# Designing a minibinder against POP5

POP5 is a protein subunit of ribonucleases P and MRP, which process RNA, and this version came from the fungal order Taphrinales. The site on it combined the faces of two helices with the neighboring strands, offering aromatic and aliphatic side chains bordered by charged ones.

Target sequence: MVRLKNRYILFEVLHPSTEVLSISQRQLVDMLRDEVALNFGKHGSGLLASSLHLKYYSSMTGRGILQADRAHYRLAWAALTYLKLPGQHRVSNEAIGPVIKVLGISGTIRKAEERLISVDQHQLFIQG

The starting design was a helical minibinder of 83 residues: QEEEEEEEIEAELEFFNLLTEVKKKGKFSEKRKREARKAFAKSYSPSEVKELFEFQMKMSKDKPNLRRFIKEFFAELAEELSQ

In silico complex, binder last:
Amino acid sequence: MVRLKNRYILFEVLHPSTEVLSISQRQLVDMLRDEVALNFGKHGSGLLASSLHLKYYSSMTGRGILQADRAHYRLAWAALTYLKLPGQHRVSNEAIGPVIKVLGISGTIRKAEERLISVDQHQLFIQG
Amino acid sequence: QEEEEEEEIEAELEFFNLLTEVKKKGKFSEKRKREARKAFAKSYSPSEVKELFEFQMKMSKDKPNLRRFIKEFFAELAEELSQ
Repeated sequence: MVRLKNRYILFEVLHPSTEVLSISQRQLVDMLRDEVALNFGKHGSGLLASSLHLKYYSSMTGRGILQADRAHYRLAWAALTYLKLPGQHRVSNEAIGPVIKVLGISGTIRKAEERLISVDQHQLFIQG
Repeated sequence: QEEEEEEEIEAELEFFNLLTEVKKKGKFSEKRKREARKAFAKSYSPSEVKELFEFQMKMSKDKPNLRRFIKEFFAELAEELSQ
């Protein structure tokens, strides 16, 4: 077996300015696995089950790092992007509610963590 | 080899960020769409563009607003590649 490389997806759950609802880690993992199953069936879910790991997630900031293998990180990326989160709805034909934004893809956990720290530091600067 | 993958990731990041804007606001920057399209044209062959289009349509089958954006983006990209 050839050694497989991983990819690390840094993402953020973006809430509307008036939204206070947080998404728990268990909710996120469950919804993500359901999205994969919906779009790729049992085969897609099986391929991702052994390689998809949430390495970090804070329900307080909504930021996380999702590990996927190199062969399937585009599936994980698409699942995050297309995921429908609780509280999403339409008002005047405009989707309202939280969405996930992928901030970057890294080949190592260190690069993903460095980017996360940079984003967190920027957020603190703006607030403070 | 790794440089090609990084270019592809950067191009795809812009595309997915546009999708997130459409999902969140129902609209997007035309300038950023053109830049993303140019990056795709630089990074992908016509057959790869077709495969990416089919993948995105599969992922968005229940999301009509996103499907419209995806169809427009890839149609314009295909036209650009034919020039």

All structures and effects on binding described here came from computational prediction, and none was measured in a laboratory. Each step changed two binder residues and was compared with the working design, the best one up to that point. Because mutations came in pairs, any explanation that singles one out is an inference.

## Binder helices 1, 3 and 4 against the target's helical face

Consider first Ile9 to Gly with Met59 to Ile, which worsened predicted binding severely. In helix 1, Ile9 had rested on the target's Tyr73 and Ile105, while Met59 in helix 3 had reached the target's Asn39, Phe40, Ala78 and Tyr82. The variant had no reliable pose from which to read new contacts. Glycine removes a side chain and loosens helices, and isoleucine lacks methionine's reach, so either could have hurt.

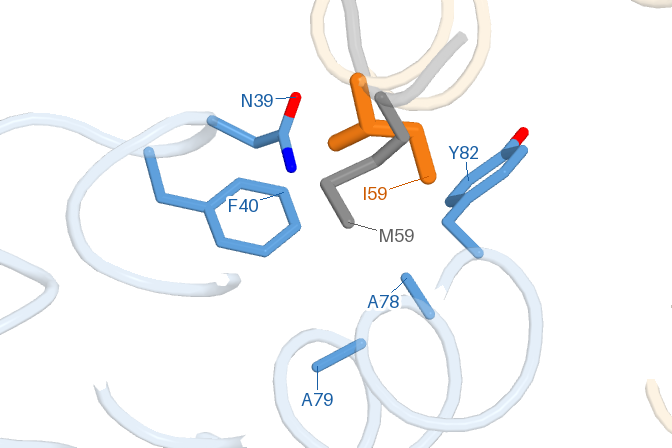
Met59 to Ile near the target's Asn39, Phe40, Ala78 and Tyr82, with the old side chain gray, the new one orange and target residues blue. In every panel, a dashed line is a polar contact in that particular model; a bond that most other predictions lack is treated as absent in the text.

Owing to Glu12 to Gln and Ile70 to Leu, the modelled complex weakened in the next step. Glu12 had formed a salt bridge with the target's Arg74 and lain against Trp77, and neutral glutamine kept only the latter contact. In helix 4, Leu70 just grazed the target's Tyr82, where isoleucine had packed. Binder Ile9 also lost the target's Tyr73, so several small losses may have added up.

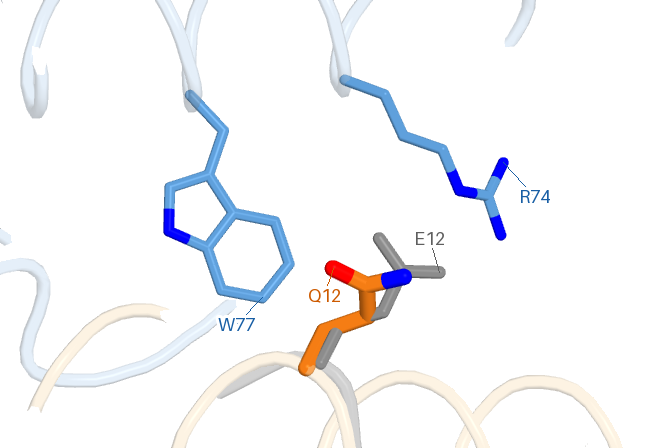
Glu12 to Gln beside the target's Arg74 and Trp77.

With Leu13 to Ile and Asn65 to Asp, the binder fell far below the working design in predicted binding. Leu13 had nestled among the target's Trp77, Val102, Leu103 and Gly104, whereas Asn65 in helix 4 had only brushed the target's Arg90. No dependable pose emerged. Leucine's deeper involvement made it the likelier cause, since isoleucine branches closer to the backbone and fills space differently.

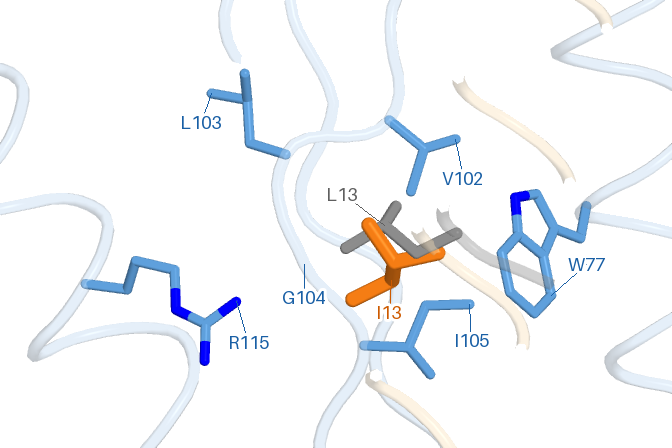
Leu13 to Ile with the target's Trp77, Val102, Leu103, Gly104 and Ile105.

When Lys58 to Asp and Ile70 to Tyr were introduced, computed binding dropped sharply. Lys58 in helix 3 had lain on the target's Phe40, and Ile70 on its Tyr82. The model could not place this variant with confidence. Short, charged aspartate is a poor partner for an aromatic face, and tyrosine may have been too bulky at position 70.

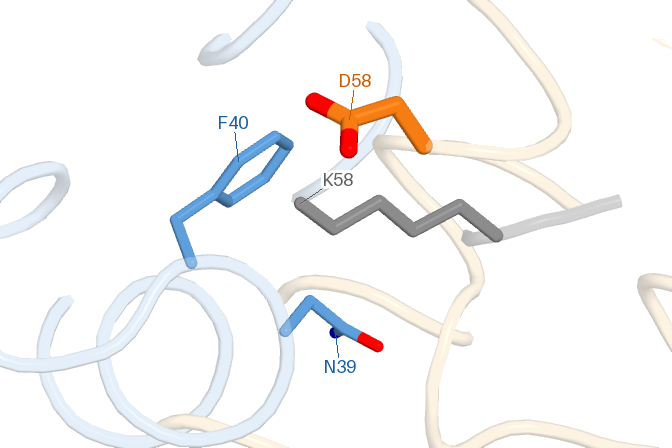
Lys58 to Asp near the target's Asn39 and Phe40, with the variant overlaid on the earlier design's pose.

## The arginine patch and the rim at the target's Asn39

Making Glu5 to Asp and Ile9 to Tyr left predicted binding essentially untouched. Glu5 in helix 1 had formed salt bridges with the target's Arg7 and Arg70, but the shorter aspartate scarcely reached Arg7. Tyr9 kept isoleucine's contacts with the target's Tyr73 and Ile105, and added packing and a hydrogen bond to Arg7. Gains and losses plausibly cancelled, and the starting design stayed in place.

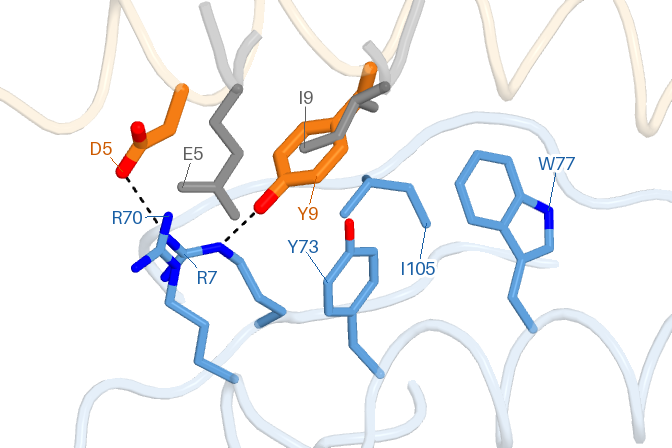
Ile9 to Tyr and Glu5 to Asp among the target's Arg7, Arg70, Tyr73, Trp77 and Ile105.

The next pair, Glu8 to Gln and Lys58 to His, improved predicted binding. Position 8 in helix 1 gave up its salt bridge to the target's Arg74, leaving only a glancing contact. His58 exchanged packing on the target's Phe40 for a hydrogen bond to the backbone of Asn39, and binder Ile9 picked up the target's Trp77. These gains may have outweighed the lost salt bridges, which included one from binder Lys63 to the target's Glu35. Both mutations entered the working design.

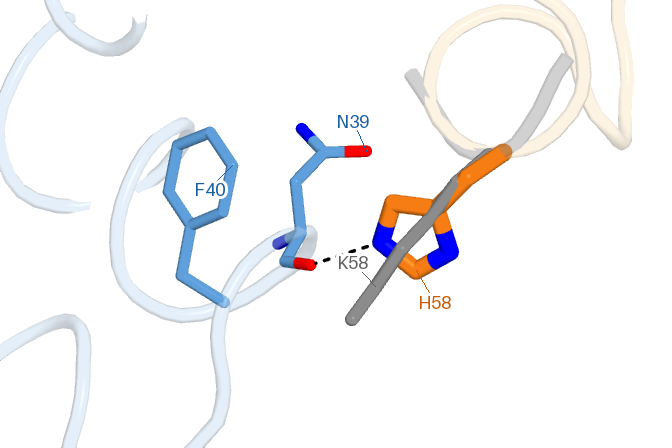
Lys58 to His beside the target's Asn39 and Phe40.

## Helix 1 from the target's Trp77 to its strands

Owing to Thr20 to Trp and Phe55 to Gln, the complex was predicted to weaken. Thr20 in helix 1 had only skimmed the target, while tryptophan pressed against its Leu14, Val99 and Lys101. In helix 3, Phe55 had covered the target's Phe40, Leu75 and Ala78, but glutamine retained only Leu75. Binder Leu13 also slipped off the target's Val102 and Leu103. Losing an aromatic ring from a greasy patch probably cost something, and tryptophan may have displaced helix 1.

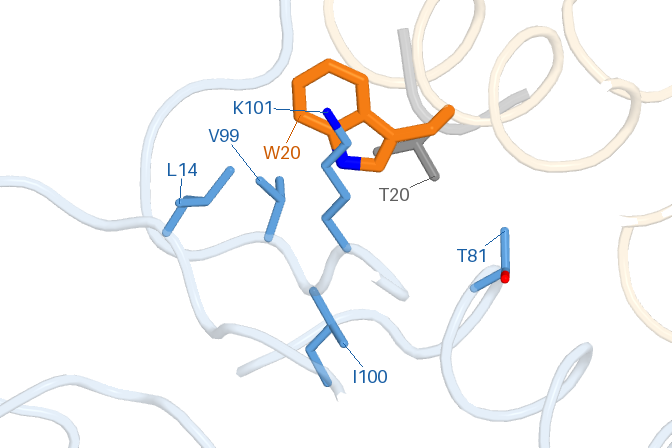
Thr20 to Trp with the target's Leu14, Thr81, Val99, Ile100 and Lys101.

With Phe16 to Leu and Leu66 to Ile, the binder ranked well below the working design in expected binding. Phe16, midway along helix 1, had spanned the target's Trp77, Ala78 and Thr81, and leucine reached only Trp77. In helix 4, Ile66 largely lost the hold that leucine had on the target's Tyr82. Both mutations preserved hydrophobic character, which suggested that size and shape mattered too.

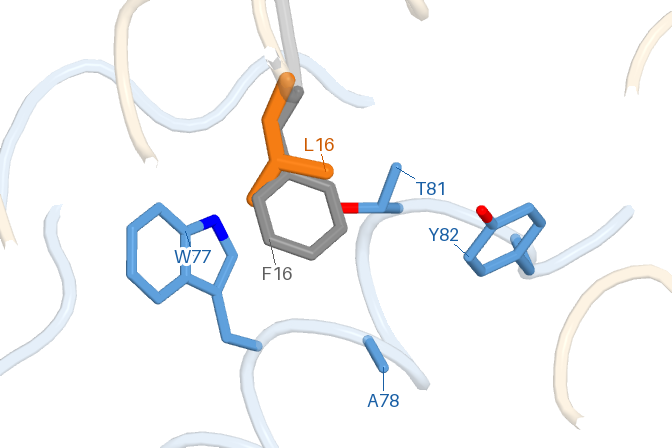
Phe16 to Leu against the target's Trp77, Ala78, Thr81 and Tyr82.

Once Lys24 to Leu and Ile70 to Val were introduced, modelled binding improved. Lys24, late in helix 1, had packed on the target's Val99. Leucine kept that contact, added Pro16, and formed a backbone-to-backbone hydrogen bond with the target's Ala95. Position 70 was by now only marginally in touch with the target's Tyr82, with either side chain, and binder Lys63 regained its salt bridge to the target's Glu35. A nonpolar residue on a nonpolar patch was a plausible source of the gain, and both mutations were carried forward.

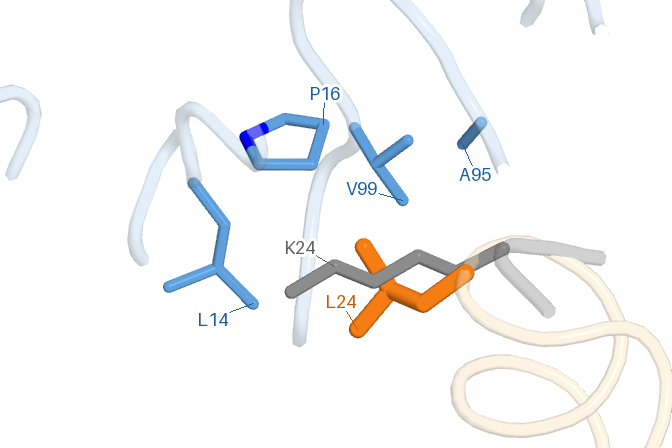
Lys24 to Leu near the target's Leu14, Pro16, Ala95 and Val99.

Making Glu2 to Ile and Glu12 to Gln had no appreciable effect on predicted binding. Ile2, at the start of helix 1, lost glutamate's salt bridge to the target's Lys5. Gln12 again gave up the target's Arg74 while staying on Trp77. The contacts did not explain why these losses were tolerated, but the earlier decline with Gln12 could not safely be blamed on that salt bridge alone. The working design was unchanged.

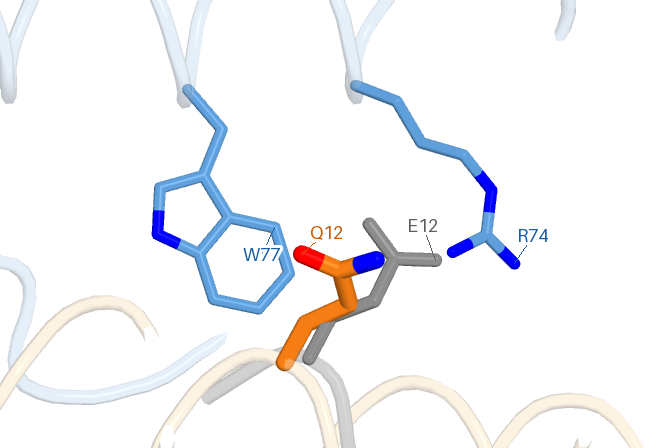
Glu12 to Gln with the target's Arg74 and Trp77.

Then came Thr20 to Val with Ala75 to Gly, which improved computed binding. Threonine had been resting on the target's Lys101, and valine contacted both Lys101 and Val99. Swapping a hydroxyl for a methyl group adds nonpolar surface with almost no extra bulk, which seemed to suit this strand. Position 75 in helix 4 made no lasting target contact before or after, though an indirect effect remained possible. The working design took both mutations.

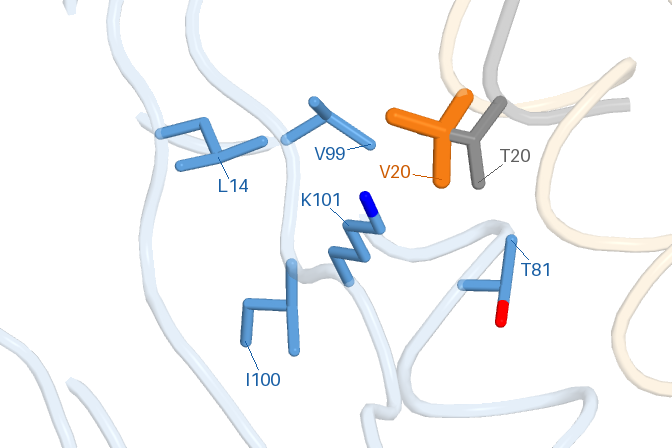
Thr20 to Val beside the target's Leu14, Thr81, Val99, Ile100 and Lys101.

Owing to Leu13 to Glu and Lys25 to Asn, the predicted complex became weaker. Leu13 had bridged the target's Trp77 and Val102, but glutamate held only Trp77 and brought a charge into nonpolar surroundings. Position 25 in helix 1 hardly touched the target's Ile96 in either form, making position 13 the more probable cause.

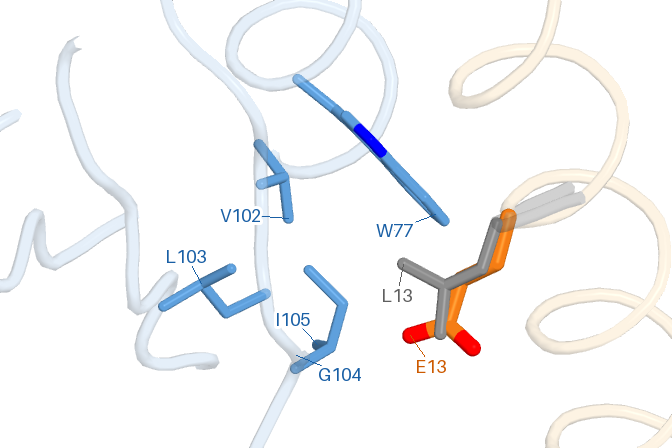
Leu13 to Glu with the target's Trp77, Val102, Leu103, Gly104 and Ile105.

With Leu13 to Thr and Asn17 to Val, the binder was expected to bind less well than the working design. Threonine likewise kept the target's Trp77 and lost Val102. One helical turn along, Asn17 had brushed the target's Lys101 and Val102, and valine brushed only Lys101. The loss recurred without a charge at position 13, pointing to poor fit as a shared problem.

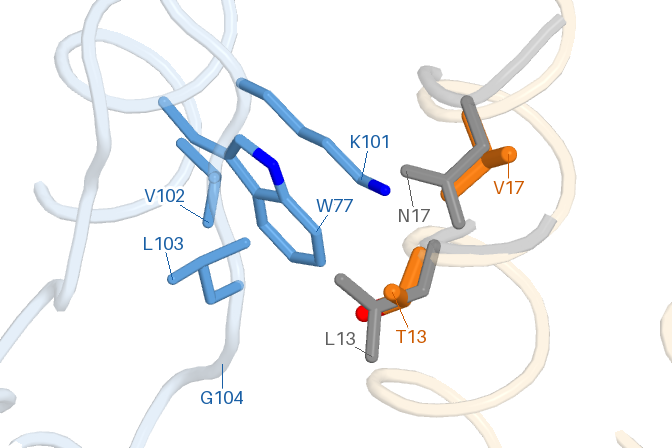
Leu13 to Thr and Asn17 to Val near the target's Trp77, Lys101, Val102, Leu103 and Gly104.

## The target's Tyr82 and the flanks of the site

When Lys33 to Ala and Lys63 to Asn were introduced, predicted binding stayed about the same. Position 33 in helix 2 had no persistent target contact either way. Lys63, in the loop after helix 3, had formed a salt bridge with the target's Glu35 and leaned on Tyr82, and asparagine did neither. Exposed salt bridges often contribute little because water competes for both partners. Neither mutation was kept.

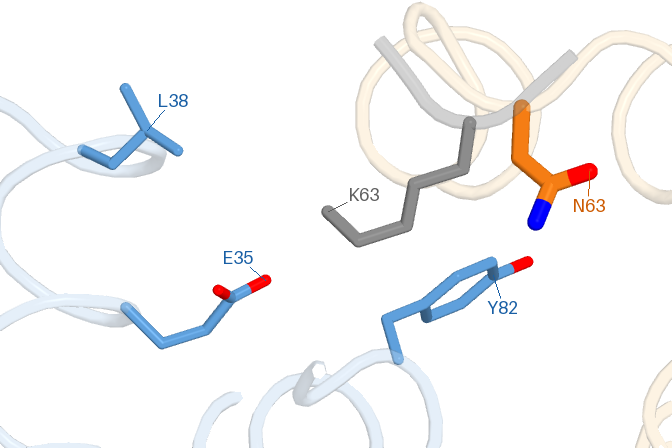
Lys63 to Asn near the target's Glu35, Leu38 and Tyr82.

Making Gln56 to His and Asn65 to Leu also left modelled binding much as it was. His56 in helix 3 preserved glutamine's hydrogen bond to the target's Tyr82 and added some packing against it. Leu65 lost only faint contacts with the target's Glu94 and Ala95. Histidine appeared to be a workable substitute, but the working design stood.

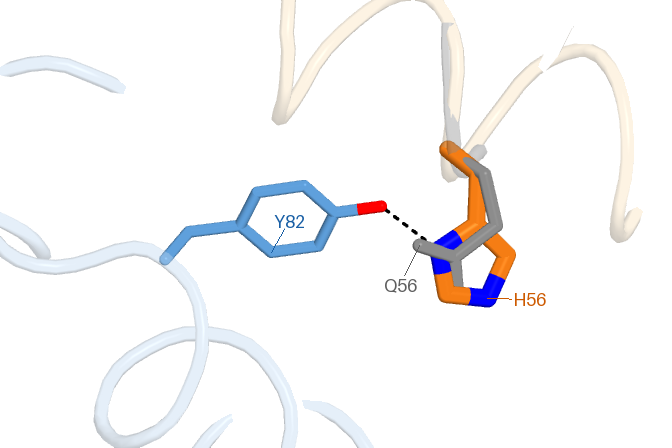
Gln56 to His beside the target's Tyr82.

The pairing of Leu13 to Met and Met59 to Lys greatly worsened predicted binding. Met13 stayed on the target's Trp77 but traded Val102 for Leu103 and Gly104. Lys59 still touched the target's Asn39 and Tyr82, gaining a hydrogen bond to Asn39 and a salt bridge to Glu35, which binder Lys63 lost. However, it abandoned methionine's contacts with the target's Phe40 and Ala78. The new polar bonds apparently could not replace that nonpolar packing.

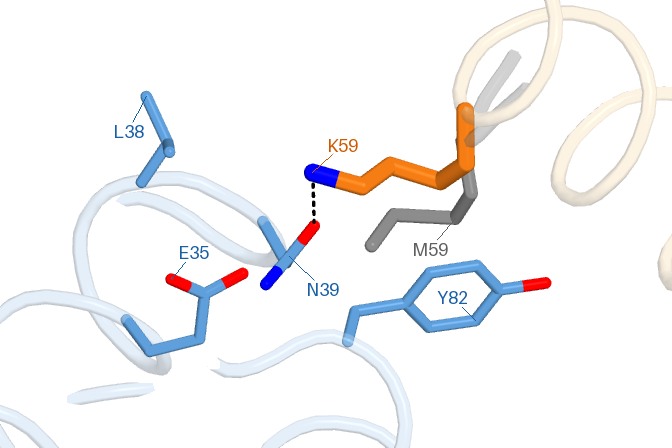
Met59 to Lys with the target's Glu35, Leu38, Asn39 and Tyr82, with the old binder overlaid on the new pose.

Owing to Met59 to Gln and Leu66 to Arg, the computed complex weakened drastically. Like lysine, Gln59 hydrogen bonded to the target's Asn39 and stayed on Tyr82 while losing Phe40 and Ala78. Arg66 packed on the target's Tyr82 as leucine had, though it now carried a charge. Helix 1 also shed contacts with the target's Tyr73, Trp77 and Thr81. Together with the isoleucine and lysine variants, this suggested that position 59 needed both length and nonpolar character.

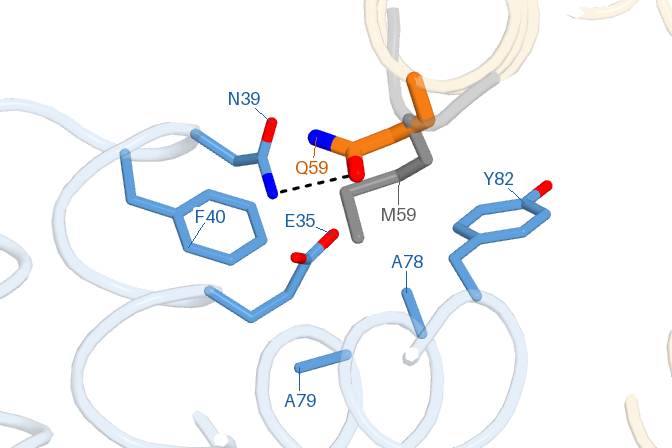
Met59 to Gln among the target's Glu35, Asn39, Phe40, Ala78 and Tyr82.

With Gln8 to Tyr and Val20 to Tyr, the binder landed far below the working design in predicted binding. Gln8 had by then settled into a hydrogen bond with the target's Arg74, which tyrosine hardly reached. Tyr20 added the target's Leu14 and Ile100 to valine's Val99 and Lys101. Yet binder Glu5 lost its hydrogen bond to the target's Tyr73, and Ile9 came off Tyr73 and Trp77. As with tryptophan, a large ring at position 20 may have levered helix 1 out of place.

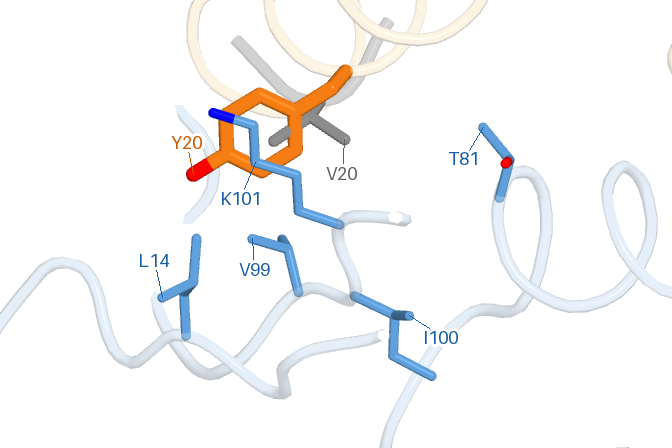
Val20 to Tyr against the target's Leu14, Thr81, Val99, Ile100 and Lys101.

## The resulting interface

The best design overall carried Glu8 to Gln, Thr20 to Val, Lys24 to Leu, Lys58 to His, Ile70 to Val and Ala75 to Gly. Its predicted binding was far better than the starting design's, and its interface was modelled with confidence.

Final sequence: QEEEEEEQIEAELEFFNLLVEVKLKGKFSEKRKREARKAFAKSYSPSEVKELFEFQMHMSKDKPNLRRFVKEFFGELAEELSQ

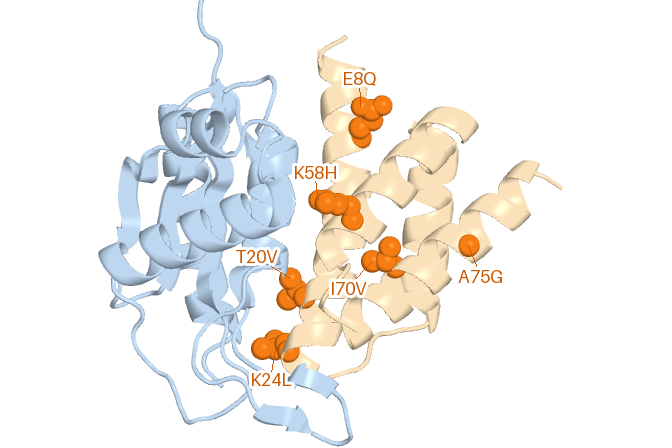
The whole final complex, with the target pale blue, the binder pale orange and side chains that differ from the start as orange spheres.

The predictions favored a well-fitted hydrophobic core. On binder helix 1, that meant Ile9, Leu13 and Phe16 around the target's Trp77, with tyrosine also tolerated at position 9. On helix 3, it meant aromatic Phe55 and long, nonpolar Met59 over the target's Phe40 and Ala78, with Leu66 from helix 4 against the target's Tyr82. Toward the strands, the favored binder residues were compact Val20 and nonpolar Leu24, both on the target's Val99.

At the rim, the predictions favored neutral hydrogen-bonding side chains on the binder: Gln8 for the target's Arg74, His58 for its Asn39 backbone, and glutamine or histidine at position 56 for its Tyr82. Salt bridges from binder positions 2, 5, 12 and 63 looked negotiable. Bearing in mind that every mutation had a partner, the changes to avoid were polar or reshaped side chains at binder positions 13 and 59, removal of the rings at 16 and 55, and large aromatics at 20.